Researcher: A phenylalanine at the end of a target helix marks this site, with a leucine beside it and arginines nearby. The target is phosphoglycolate phosphatase from Gammaproteobacteria, possibly just one domain.

Target: MHLVMFDIDGTLVDSHGFDGDLFAHAVRLELGVQVDGTWQSYRHVTDSGVLEEVLQQNLSAGERPQAFERVKRRFVGLVQDYIAKRPAGLAPIPGAPQLIKALRSRPGAVVAIATGGWRETAEMKLKAVGIEFGGLPFATSSDATARIDIMRLAEQQARLFGRITRRTYFGDAPWDKKASADLGYDFLAVGTRVEHPRSFDDLSDQESVLSVLGV

Starting minibinder: MARRFDRERFLRAARELSPEERRELERFLEAFIQLAEGELRARLDPADEDYLQRLVDFIEEMGFSPREFRGEEGAREALRIARELLRELRRR

A model of the two together, with the target as the first chain:
């Protein structure tokens, strides 16, 4: 089977316009700490990875677990409120819902989700754009801090579906490309943030995407 | 090609497994159910990955193939079958 694994933000959901800002806002509200948008400076560009570094730099070890939960709870609430204020919901990356549905009906493919976001906000974003994720291999920053470990967990779940002979990761950012290289995944870039020979501006040309996947 | 799922054939074949192999089949079915319910948190032991692959091959030979799941309806049917099989295996 071909394991076809997706990031969420900038890959399935057009969320860069709000997600990072809401995360930074939650940190400022709960900790009084400014987090800027230079995400590449963090060792692990995941919700848990960024927050763990912020806490390590600003709080004692005894304070960190409770502060972590306060920030996470705040961020979940901010994302929930953002979605509730939008009558049309969130925007998917064009073609993403249709591609996921098409791949889920293909016997030669197993669809998986591996995201740097926490599970609660990841599920809210997918639901808000009409992507069904029930029964999919699905790992998040709630499960591991490092993106490669998140991807390993999603792959382990995917192996319950059959023998994996090919592995592809869809992502939009430099850390997606790096994680793919580190794990030996084929990488498919979505959007224009990463220069890569195999790339798509979005997912609306389903025939071309399915052709590249060989499914 | 995978055959239509035959519950009785599956259960007869499972009874011929060793006690250890049968416990692994039960753990596989539990992991699959937990995944489908969104509750799977435990990391699978890396030493068990090769054995999990053999269990998937066994299940496919018996006509139950998780990769035949097509869309949400297919996933629900597979979940229903997995629960039934686990219940029957535990009736001892």

Modeller: The structures and outcomes here are computed, so treat them as plausible but untested. That phenylalanine is Phe161. Met1 and residues numbered above 100 belong to the target; the rest, including every mutation, belong to the binder.

Researcher: What does Val56Ser do? This helix 3 valine rests against Leu160 and Gly162.

Modeller: Binding is predicted to stay about the same, so the start remains the working design. Serine keeps Gly162 and trades Leu160 for a hydrogen bond to the Arg159 backbone, probably an even exchange.

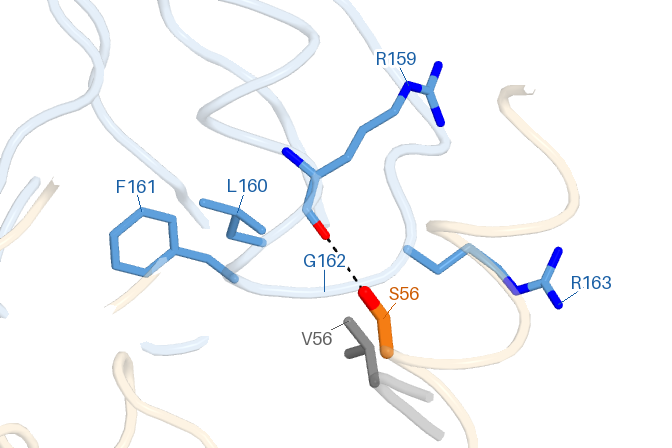
Val56Ser near Arg159, Leu160 and Gly162, with old side chains gray, new ones orange and target residues blue. Only one of the repeated predictions is pictured each time, with dashes for its possible hydrogen bonds; the text follows the consensus of the predictions, so the two can differ.

Researcher: And Glu72Val? This helix 4 glutamate sits near Glu132, another negative charge.

Modeller: It is expected to hurt and is dropped. No reliable binding position emerges, despite removal of the like charge. Valine's poor fit to helices may contribute.

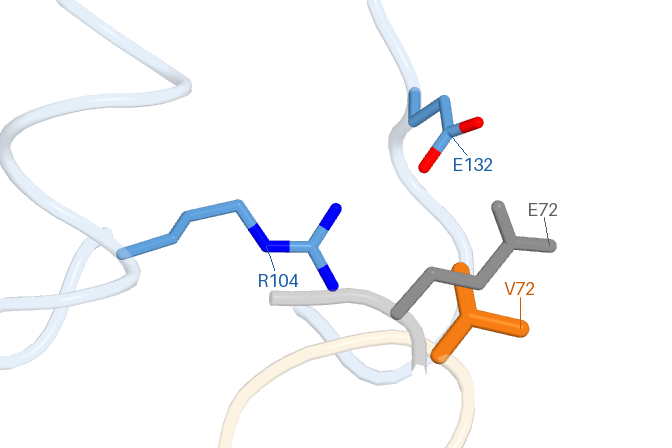
Glu72Val with Arg104 and Glu132.

Researcher: What about Arg70Gln, in the loop where arginine touches Ser105?

Modeller: It is predicted to improve binding and enters the working design. Gln70 lies against Val110 and Phe161, hydrogen bonds to the Val111 backbone, and uses its own backbone to bond with Arg104. A shorter, neutral amide likely suits this partly nonpolar strand edge.

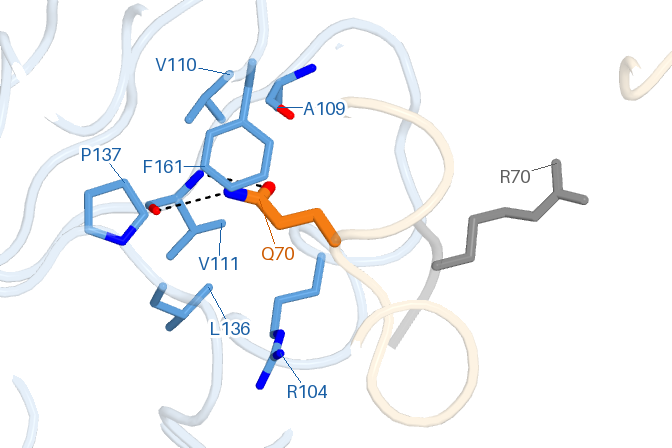
Arg70Gln with Arg104, Val110, Val111 and Phe161.

Researcher: Take Gln53Asp, Gln70Glu and Gly71Asp together. Gln53, in helix 3, touches Arg163 and bonds to its backbone; Gln70 has those strand contacts; Gly71 grazes Arg104.

Modeller: This design underperforms badly in silico, has no dependable placement, and is discarded. Glutamate cannot donate a hydrogen bond as glutamine does, which may matter, but no mutation is isolated.

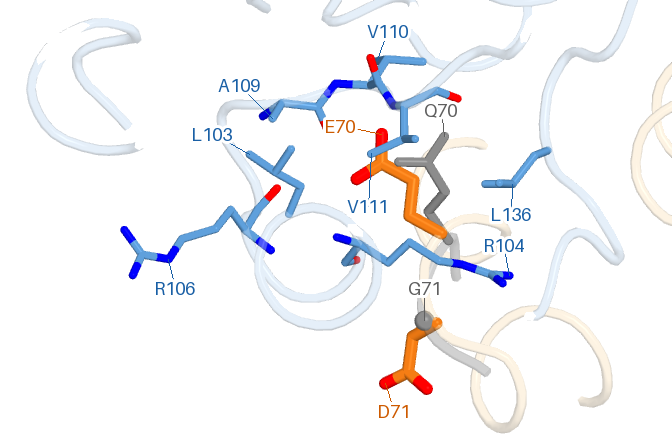
Gln70Glu and Gly71Asp near Arg104, Val110 and Val111.

Researcher: How about Val56His with Gln70Val? Val56 now touches Leu160, and Gln70 still meets the strand.

Modeller: The predicted effect is strongly negative, so neither stays. The binder's position becomes uncertain. Histidine may crowd the helix end, and valine has no amide to bond with Val111; either could be responsible.

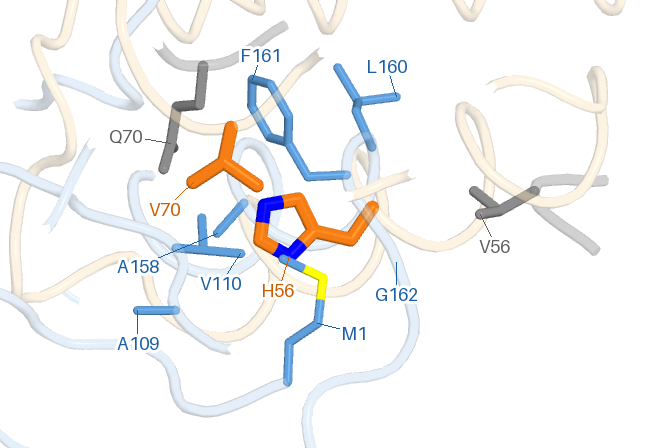
Val56His and Gln70Val near Val110, Leu160 and Phe161.

Researcher: Consider Arg43Ile with Gln53Asp. The loop arginine contacts Leu153, and Gln53 contacts Arg163.

Modeller: The pair is far superior by the score, and both are kept. Ile43 nestles against Gln156, Gln157 and Leu160, with a backbone hydrogen bond to Gln156. Asp53 forms salt bridges with Arg159 and Arg163, and Asp57 also pairs with Arg163. Matching acids to this positive patch plausibly helps, though the mutations share the credit.

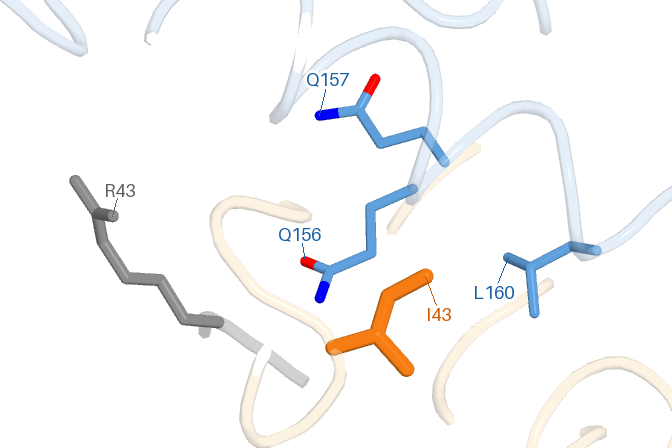
Arg43Ile with Gln156, Gln157 and Leu160.

Researcher: What happens with Ala36Leu? This helix 2 alanine only brushes Gly135.

Modeller: It outperforms the working design in silico and is carried forward. Leucine also just brushes Gly135, while Ala31 loses Leu160, so the contacts don't explain the gain.

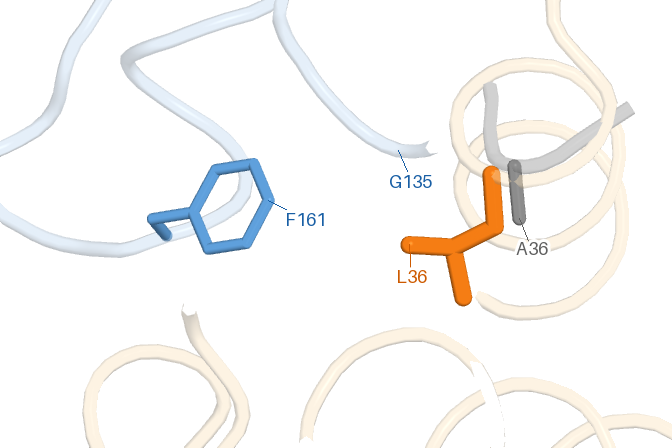
Ala36Leu with Gly135 and Phe161.

Researcher: And Gly38Leu with Phe69Leu? These loop residues lightly touch Arg119 and Phe161, respectively.

Modeller: They are predicted to impair binding severely and are left out. No convincing arrangement appears. Perhaps glycine's flexibility or the aromatic ring supports the binder's own shape.

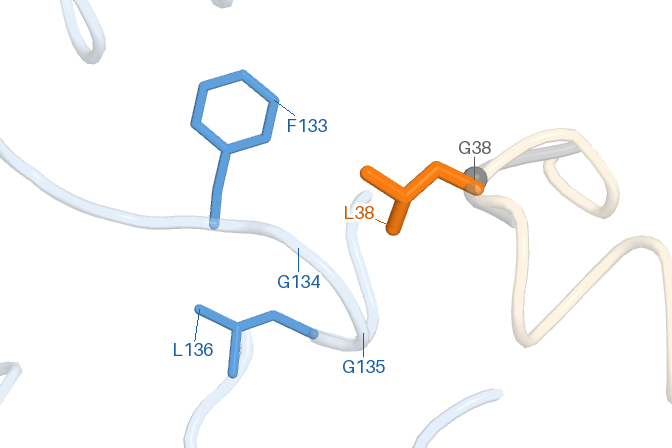
Gly38Leu near Gly134, Gly135 and Leu136.

Researcher: What of Leu35Met with Gly71Ala? Leu35, in helix 2, covers Pro137, Gln157, Leu160 and Phe161, while Gly71 bonds backbone to backbone with Arg104.

Modeller: The predicted effect is neutral, and the working design stands. Those contacts all persist, presumably because methionine is similarly hydrophobic and the backbone bond needs no particular side chain.

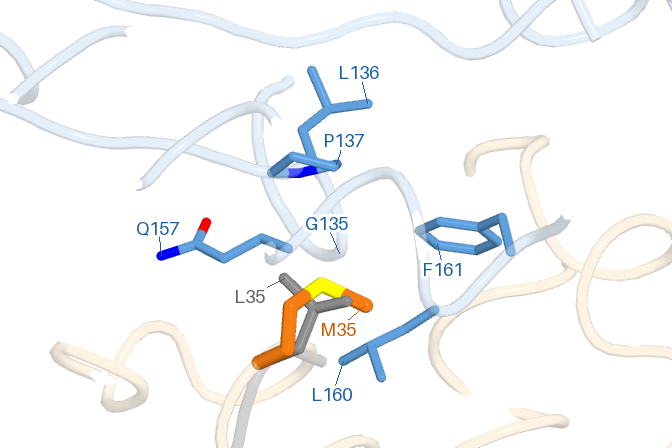
Leu35Met with Pro137, Gln157, Leu160 and Phe161.

Researcher: How does Phe28Met with Gly38Ala fare? Phe28, in helix 2, leans on Leu160, and Gly38 skims Arg119.

Modeller: It is far inferior by the score, with no trustworthy placement, and is set aside. Both designs replacing Gly38 fare poorly, hinting that the loop needs glycine, but each also removes a phenylalanine.

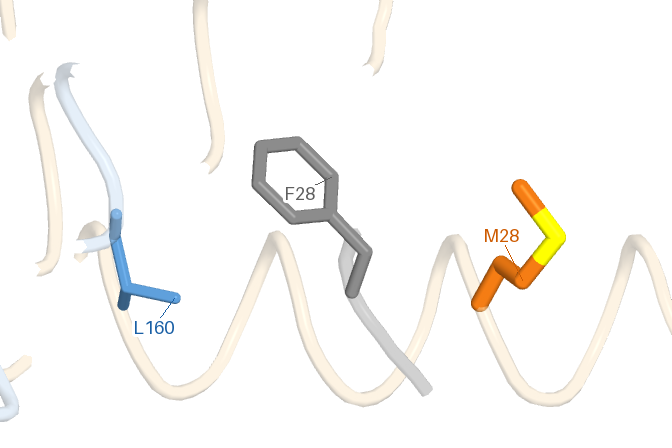
Phe28Met beside Leu160.

Researcher: Take Phe32Leu with Glu72Arg. Phe32, in helix 2, meets Phe161, and Glu72 lies against Glu132.

Modeller: The combination is expected to hurt and is not kept. Arg72 makes a salt bridge with Glu132, but Leu32 leaves Phe161 and only grazes Leu160. Lost aromatic packing may outweigh the charge pair, or Glu72 may be useful itself, as the valine result suggests.

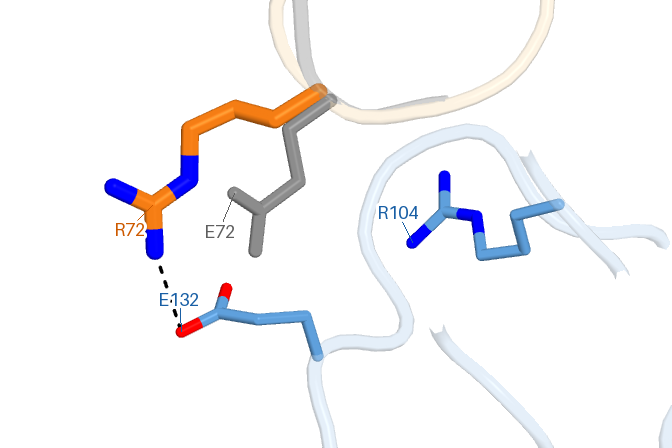
Glu72Arg with Arg104 and Glu132.

Researcher: And Arg67Trp? This loop arginine touches Met1 and shares a backbone hydrogen bond with Phe161.

Modeller: It underperforms in silico, so arginine stays. Tryptophan retains the same contacts, leaving the loss unexplained.

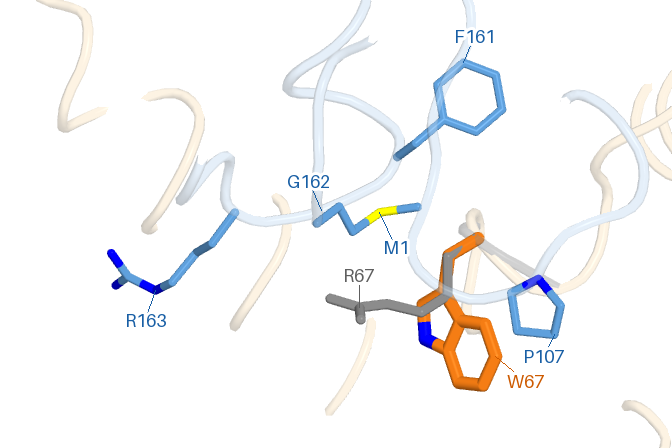
Arg67Trp with Met1, Pro107 and Phe161.

Researcher: What about Leu35Asn, Val56Phe and Pro66Tyr? Leu35 covers the patch around Phe161, Val56 touches Leu160, and the loop's Pro66 touches Phe161.

Modeller: Binding is predicted to suffer greatly, and all are rejected. The model cannot place the binder confidently. A polar group on the hydrophobic patch, crowding by rings, or a loosened loop could each contribute.

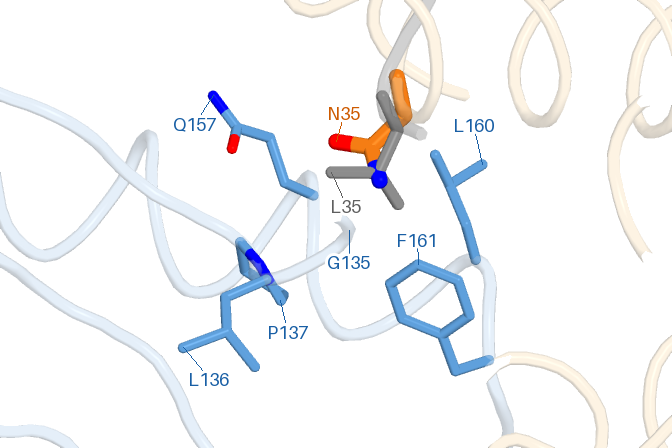
Leu35Asn with Pro137, Gln157, Leu160 and Phe161.

Researcher: What does Ile43Ser do? Isoleucine currently rests on Gln156.

Modeller: The designs are about level by the score, so isoleucine remains. Serine makes no lasting contact, but Leu44 takes over Gln156. This suggests the earlier gain owed more to Asp53, or to removing Arg43, than to isoleucine itself.

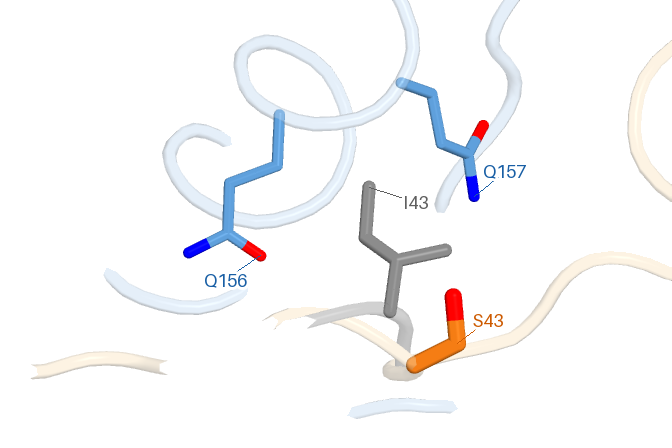
Ile43Ser with Gln156 and Gln157.

Researcher: How about Val56Ala, Gly71Ser and Ala75Arg? Val56 touches Leu160, Gly71 bonds with Arg104, and Ala75, in helix 4, scarcely reaches Gly134 and Gly135.

Modeller: Together they are expected to help, and all join the working design. Ala56 contacts Gly162, Ser71 preserves the backbone bond, and Arg75 lies across Gly134 and Gly135. Glu49 now reaches Arg159, while Arg67 and Glu68 reach Pro107. A smaller residue at 56 and a longer one at 75 may improve the fit, though their effects cannot be separated.

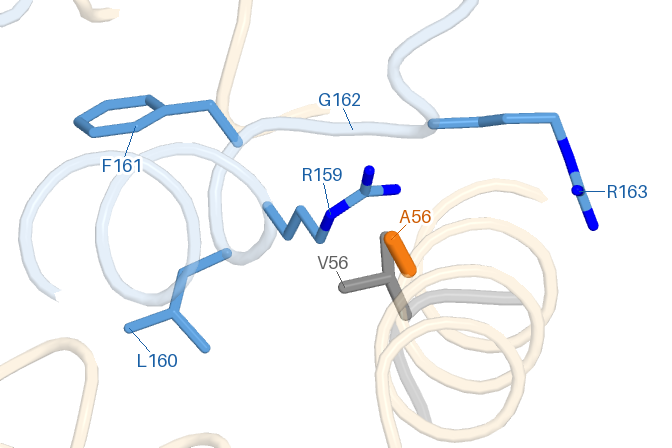
Val56Ala near Arg159, Leu160 and Gly162.

Researcher: Which design is best overall?

Modeller: That one, which far outperforms the start in silico and has a confidently modelled interface. It carries Ala36Leu, Arg43Ile, Gln53Asp, Val56Ala, Arg70Gln, Gly71Ser and Ala75Arg.

Final sequence: MARRFDRERFLRAARELSPEERRELERFLEAFIQLLEGELRAILDPADEDYLDRLADFIEEMGFSPREFQSEEGRREALRIARELLRELRRR

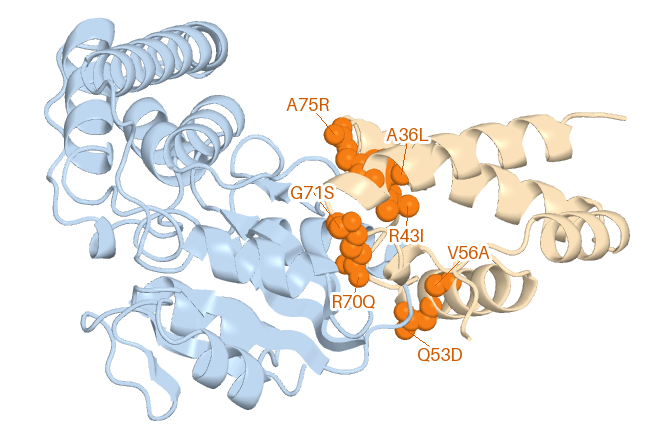
The final complex, with the target pale blue, the binder pale orange and side chains that differ from the start as orange spheres.

Researcher: So what does this target want from a binder?

Modeller: The predictions favor hydrophobic cover over Leu160 and Phe161, supplied by Phe28, Phe32, Pro66 and leucine or methionine at 35. They favor acids at 53 and 57 facing the Arg159 and Arg163 patch, and a neutral glutamine at 70 bonding to the strand backbone. Small residues suit 56 and 71, while 43 accepts isoleucine or serine. Leu36 is favored for unclear reasons, and Arg75 as part of a combination.

They argue against tryptophan at 67 and valine at 72, even though valine removes an apparent charge conflict. Bulky rings at 56, a polar residue at 35, and replacing Gly38, Gln70 or the interface phenylalanines also look risky, although that evidence comes only from combined mutations.